# Editing a minibinder against a bacterial phosphoesterase

The target, a bacterial phosphoesterase: MKVGIISDTHDNMAKIKDMVSILNSRGVDFMLHAGDFIAPFSLGPFKDLKCGWAGVFGNNDGERKGLLKKSEGRIKNPPYFMKLSSKTIILMHELKSLDADVLICGHTHQPEISRNGDKLIINPGEVCGWLTGKSSLAILGIESLRAEIIYF

The starting design, a 92-residue minibinder: GRLAEIAERVLSEVEGKFPPYRPYVEKVRAELEKPEVRKAFEAAAAAGDKAEFKEVFYGAMHAVYEKAPENEVFQKAGFVMTRRVSELLSQQ

A model of the two together, with the target as the first chain:
């Protein structure tokens, strides 16, 4: 099971469309968004994903009513706890020390994959690319707990 | 109130510091002057309601670039403004 992980899309419509194309071409089975979508209309390209998705609100997500309606409830308040293929995953925007197999965060716009004991920590970086100059996303193999950062 | 001051500060700073973003800032100001928007904005500001303030202020910002959804300059301006609002709100 491959999981696409993205964050900090910040209404960059061109890069959001690129991200959707990349995730579809990689055959991901599900997408997780770690927050800072911003405008509800930025969810439009998500209709072209070949997989389902879920997300959490980030600190810059102010139009929450519109985001909830447009996402059909897929965006939750962080932390959001889930289990995929017997692995525990916590999705959040700002990283907090919590107990799970995988912690997924955003906020810093800096991509990072790190381990603390048996715990995998993933920040996919920013889709928008405006803060660091590079757009990025992560792909996680759930069973192997192997992740990679893809720049675009 | 304090929230109204934050909005004006963000609009003025971006307008002054980033001349290419001035057309976007002007359009956001026009959205905020629409009667229904202005009423909601003033009510949120008077109540000190940060959540409703962001709903209204960001709604005005997004109304502008929703009409020009491929305008990267407007998208970048919105990025700068949104982050500045969040920064100033965290200082309250």

The site on the target was made mostly of loops. It included a polar stretch from N59 to K65, a hydrophobic patch formed by I38, A39 and F41, and a group of ring-bearing and nonpolar residues, H10, H109, W130 and L131. The binder's fourth helix lay along the polar stretch and the hydrophobic patch, while its fifth helix met that last group and the target's N60.

Nothing here was measured in a lab: both the structures and the effect of each edit were computed predictions. Each trial made one edit to the best design so far, called the working design.

## The fourth helix and the turn into the fifth

The first trial was E55R. The binder's E55 rested against the target's E63 and K65 and hydrogen-bonded to the backbone of R64 and K65. When the variant's binding was modelled, the result was a loss relative to the working design. Arginine only grazed the target's G62 and E63. The binder's K54 gained a hydrogen bond to the backbone of target N59, but its E52 lost a salt bridge to target K65. Backbone NH groups suit a carboxylate, and arginine probably could not stand in as their acceptor.

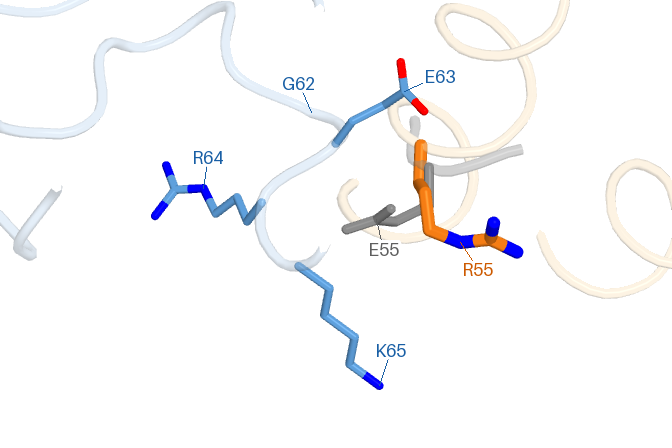
E55R beside target G62, E63, R64 and K65, with the old side chain in gray, the new one in orange and target residues in blue. Here and below, any dashes link polar atoms that lie close in one sampled model; the text goes by what most predictions agree on, which may be fewer bonds.

Next came E72Y, at a fifth-helix glutamate that just brushed the target's W130. The edit was predicted to leave the binder about as potent as the working design, and it was not kept. Tyrosine settled against W130 and the binder's Q75 reached target M13, while the binder's F79 lost contact with target H109. These changes may have cancelled out.

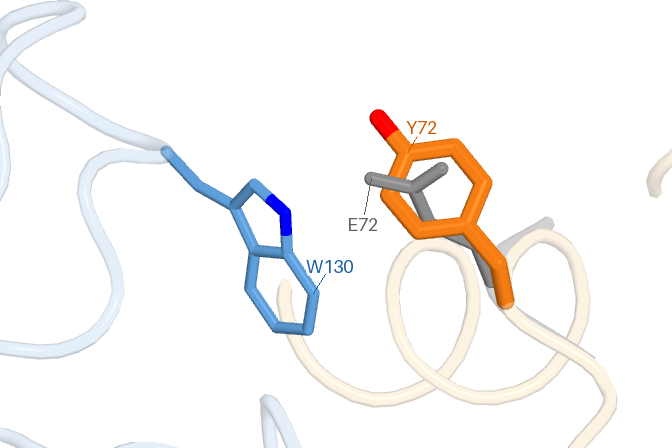
E72Y shown with target W130.

H62Y replaced a binder histidine that sat against the target's I38, A39 and E63 and hydrogen-bonded to E63. The variant was predicted to be a far weaker binder than the working design. Tyrosine added contact with target P40 and a hydrogen bond to the I38 backbone, but gave up the bond to E63, whose negative charge now lay close to that of the binder's E55. The lost bond and the repulsion probably outweighed the extra packing.

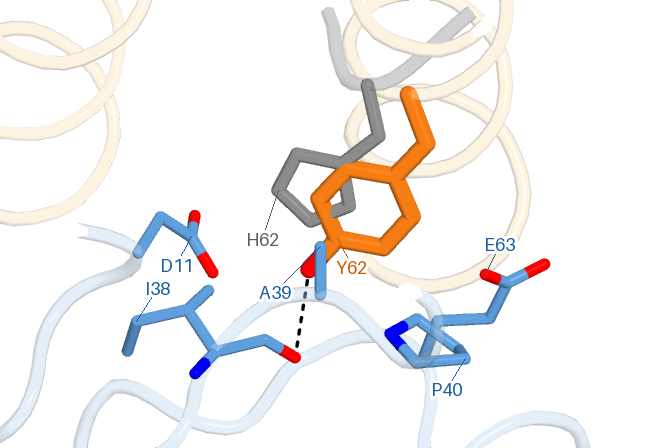
H62Y among target D11, I38, A39, P40 and E63.

E70Y changed a binder loop residue that formed a salt bridge with the target's K17. Modelled binding came out roughly at parity, so the working design stayed as it was. Tyrosine leaned on target M13 and K17, and the binder's Q75 gained a hydrogen bond to the backbone of target D11. The new contacts were apparently worth about as much as the charge pair.

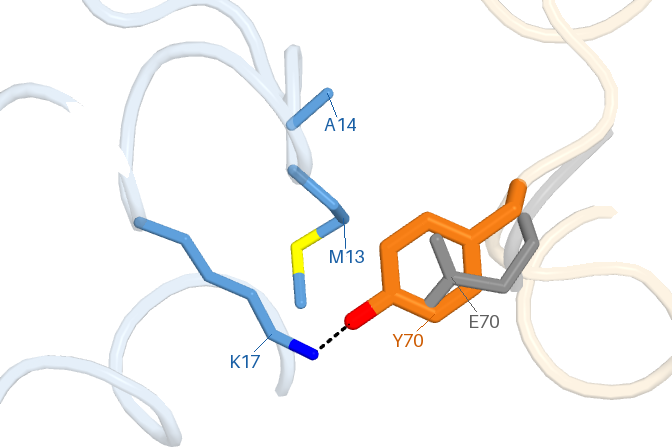
E70Y near target M13, A14 and K17.

E55H returned to the glutamate that held the backbone of the target's R64 and K65. The prediction was that it would make the binder less potent than the working design. Histidine made only faint contact with target G62 and E63, and the salt bridge from binder E52 to target K65 disappeared again. Like arginine, it seemed unable to anchor this loop.

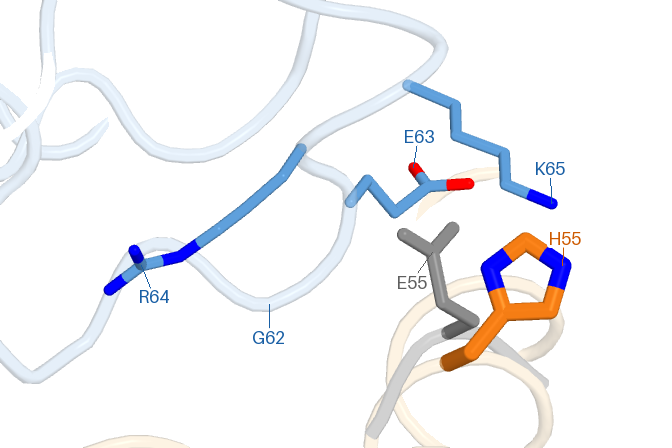
E55H beside target G62, E63, R64 and K65.

H62T put threonine in place of the histidine that touched the target's I38, A39 and E63. This variant was predicted to be the stronger binder and became the working design. Threonine kept the contact with A39 and the hydrogen bond to E63, suggesting that a small hydroxyl-bearing side chain could serve that carboxylate with less crowding. The surroundings shifted too. The binder's Y58 gained packing against target N60 as its T82 eased away, its E70 lost the salt bridge to target K17, and its K54 came near the similarly charged target R64.

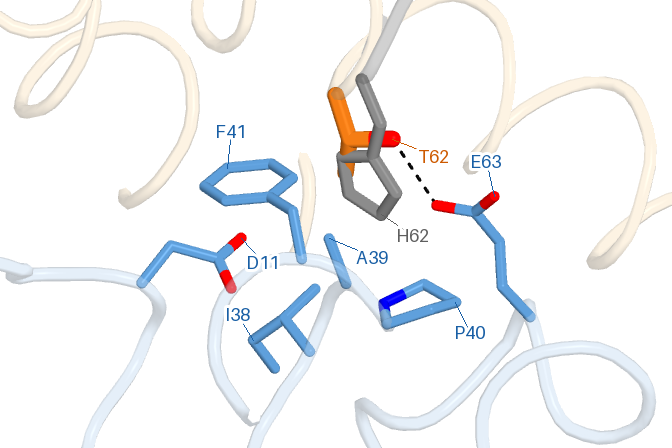
H62T among target D11, I38, A39, P40, F41 and E63.

## Around the target's N60, W130 and K65

With H62T in place, T82I altered a fifth-helix threonine that now scarcely reached the target's N60. The computed result for binding was a gain over the working design, and the edit was carried forward. Isoleucine fitted against N60. It is branched like threonine but longer and nonpolar, so it probably filled a small gap. Even a polar target residue offers a surface for packing.

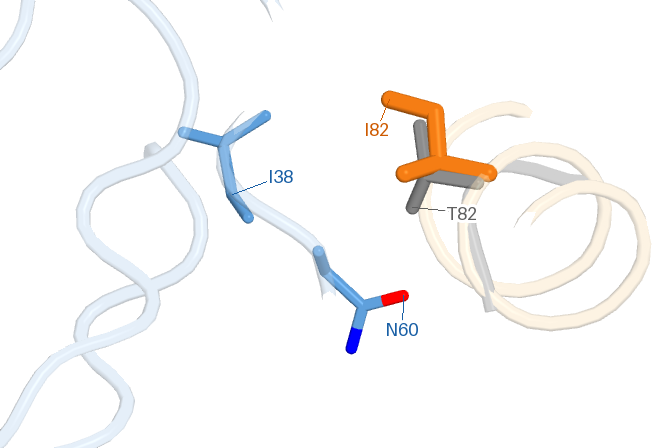
T82I shown with target I38 and N60.

Q75I replaced a binder glutamine lying against the target's W130. It was predicted to leave the binder about equally potent, and the working design kept Q75. Isoleucine held on to W130 and also touched target D11. A hydrocarbon has little to offer a charged aspartate, which may be why the added contact made no clear difference.

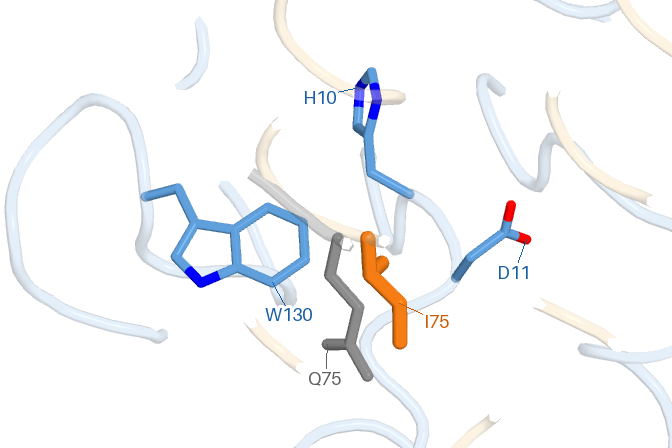
Q75I near target H10, D11 and W130.

E55M swapped the glutamate bonded to the backbone of target R64 and K65 for a flexible, nonpolar chain. Built from the working design, the variant was the weaker binder in the prediction. Methionine still lay against K65, but the backbone hydrogen bonds were gone, along with the binder's E52 salt bridge. Taken with arginine and histidine, this pointed to a need for the carboxylate itself.

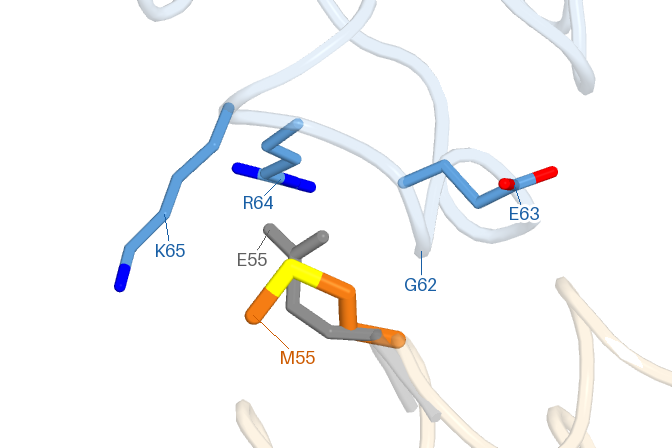
E55M beside target G62, E63, R64 and K65.

R83M edited a fifth-helix arginine that, in the working design, rested on the target's H10 and L131. Predicted binding showed a loss. Methionine no longer reached L131 and only skimmed target H10, N60 and H109. Arginine's length may have been what let it span this part of the surface.

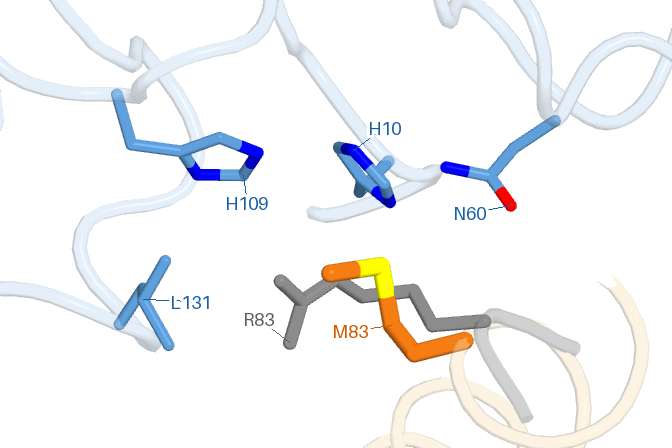
R83M among target H10, N60, H109 and L131.

## Facing the target's F41 and E63

E66N changed a fourth-helix glutamate that lay against the target's F41. The edit was predicted to render the binder far less potent than the working design. Asparagine hardly met F41, while the binder's T62 pressed closer to target F41 and E63. The binder's Y65 lost its hydrogen bond to target D11, and its Y58 came away from target N60. A shorter side chain with its polar group nearer the helix may have suited the aromatic ring poorly and unsettled the helix's seating.

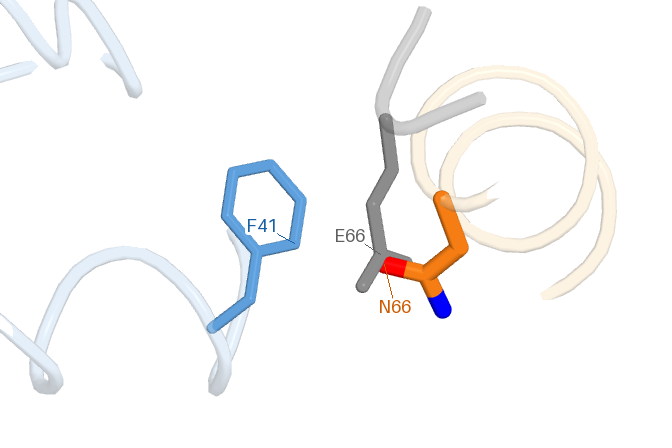
E66N shown with target F41.

T62M replaced the threonine that touched the target's A39 and hydrogen-bonded to its E63. Against the working design, this variant was computed to be much the weaker binder. Methionine contacted target I38, A39 and E63 but made no hydrogen bond. Contacts appeared elsewhere, including binder P69 with target F41 and binder E70 with target K17, while the binder's E52 and K54 let go of target K65 and G62. As with tyrosine, bulk without a bond to E63 seemed a poor exchange.

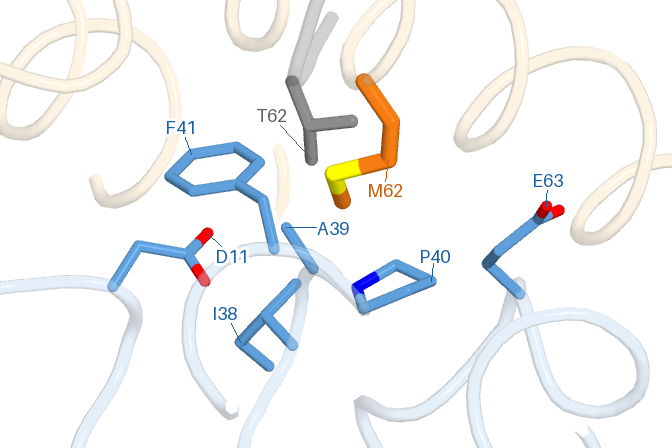
T62M among target D11, I38, A39, P40, F41 and E63.

G59S added a side chain where the binder's glycine had made only glancing contact with the target's E63. Modelled binding was about level with the working design, and the edit was not adopted. Serine nestled against E63 without forming a hydrogen bond. There appeared to be room for a small side chain, but little benefit from this one.

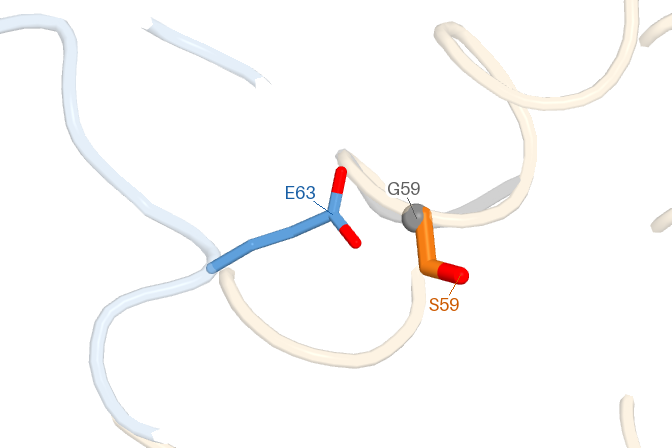
G59S shown with target E63.

## The far end of the fifth helix

I82N put a polar residue of similar size in place of the isoleucine lying against the target's N60. It was predicted to make the binder far less potent than the working design. Asparagine only grazed target I38 and N60, and the binder's R83 lost its packing against target H10, although its S86 gained a hydrogen bond to target N59. Both polar residues seen here, threonine and asparagine, fell short of isoleucine, which suggested that nonpolar packing mattered.

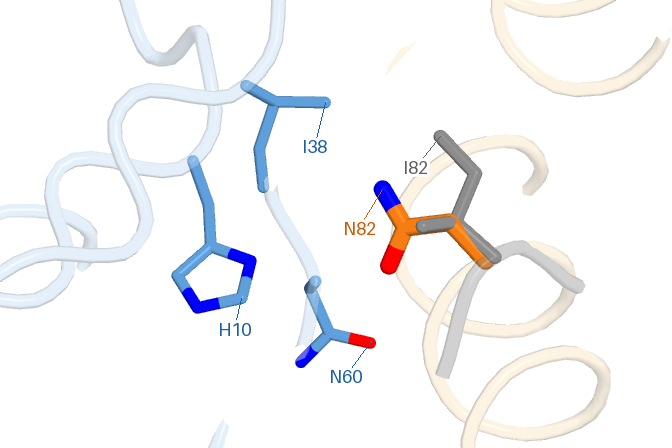
I82N near target H10, I38 and N60.

## The target's F41, N59 and L131

E66A trimmed the binder glutamate resting on the target's F41 to a methyl group. The variant was predicted to bind more weakly than the working design, though the drop was smaller than with asparagine. Alanine still touched F41, which may account for the milder effect. The only other change was that binder K54 moved away from the like charge of target R64, so the contacts did not explain the loss itself.

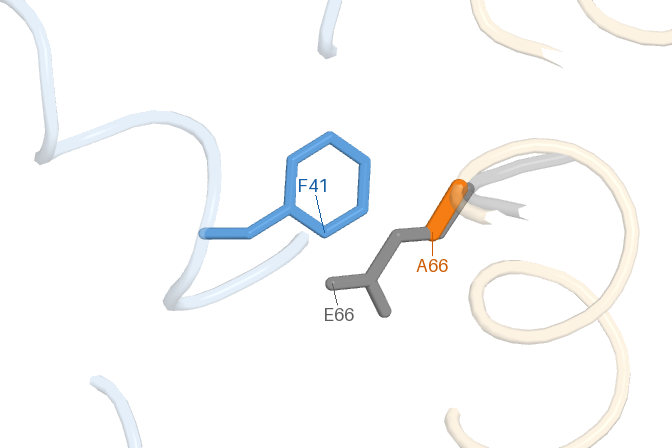
E66A shown with target F41.

S86H replaced a binder serine that hydrogen-bonded to the target's N60 and to the backbone of its N59. The result in modelled binding was a loss relative to the working design. Histidine engaged N59 more fully, through both packing and hydrogen bonding, but dropped the bond to N60. The binder's K54 and R83 also lost their packing against target G62 and H10, respectively. The larger ring may have nudged the helices out of position.

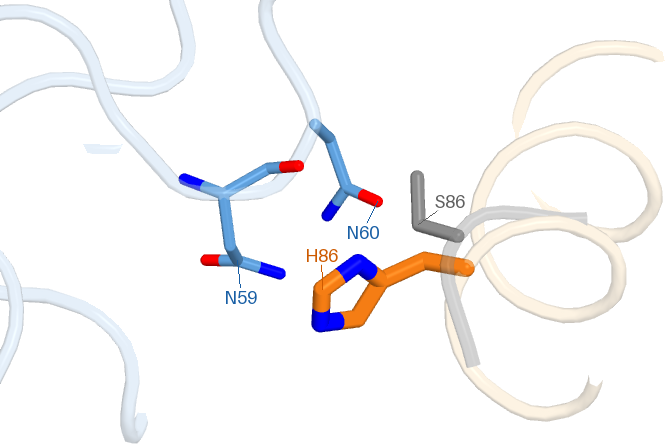
S86H beside target N59 and N60.

R83H exchanged the arginine spanning the target's H10 and L131 for a shorter, ringed side chain. The binder was predicted to become less potent than the working design. Histidine lost both contacts and merely brushed target N60. As with methionine, insufficient reach was a plausible cause, though the loss of charge could also have mattered.

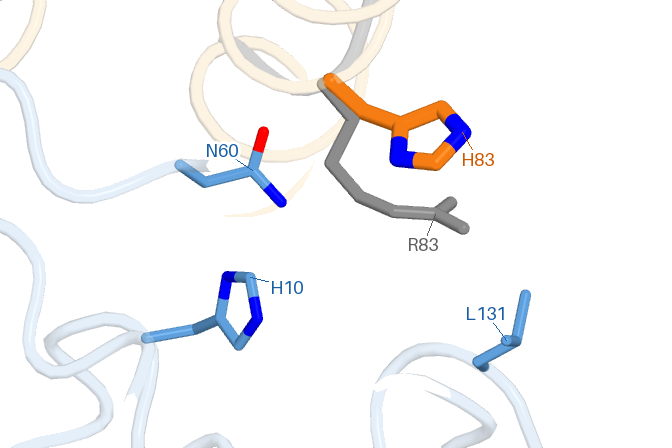
R83H near target H10, N60 and L131.

## The interface as a whole

The best design carried H62T and T82I. Its predicted binding was far better than that of the starting design, and its interface was modelled with confidence.

Its sequence: GRLAEIAERVLSEVEGKFPPYRPYVEKVRAELEKPEVRKAFEAAAAAGDKAEFKEVFYGAMTAVYEKAPENEVFQKAGFVMIRRVSELLSQQ

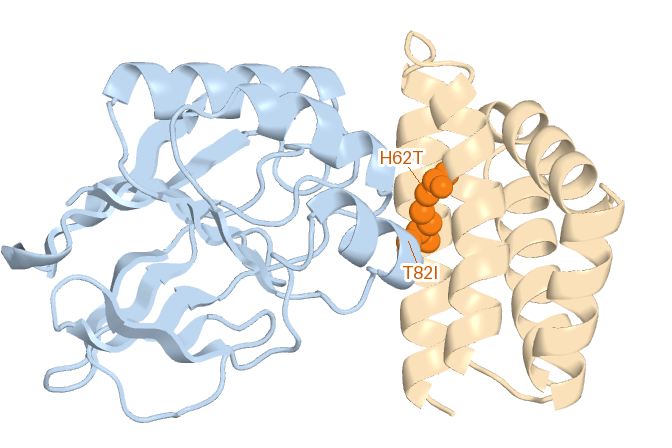
The final complex, with the target in pale blue, the binder in pale orange and the side chains changed by H62T and T82I as orange spheres.

On the binder's fourth helix, the predictions favored a glutamate at 55 to accept hydrogen bonds from the backbone of target R64 and K65, with E52 pairing with K65 alongside it. Position 62 did best with a small polar side chain that bonded to target E63, and position 66 with glutamate against target F41. On the fifth helix, they favored a branched nonpolar residue at 82 against target N60, a long arginine at 83 reaching target H10 and L131, and a small serine at 86 linking target N59 and N60. The binder's aromatic Y58, Y65 and F79 also lined the interface, but they were never edited, so their importance went untested.

The predictions argued against giving up the carboxylate at 55, shortening 66 or 83, or enlarging 86. They argued most strongly against tyrosine or methionine at 62 and asparagine at 66 or 82. Extra packing at binder positions 59, 70, 72 and 75 made little difference. For this target, the predictions favored keeping the hydrogen bonds to its N59 to K65 stretch and fitting side chains of suitable size around them.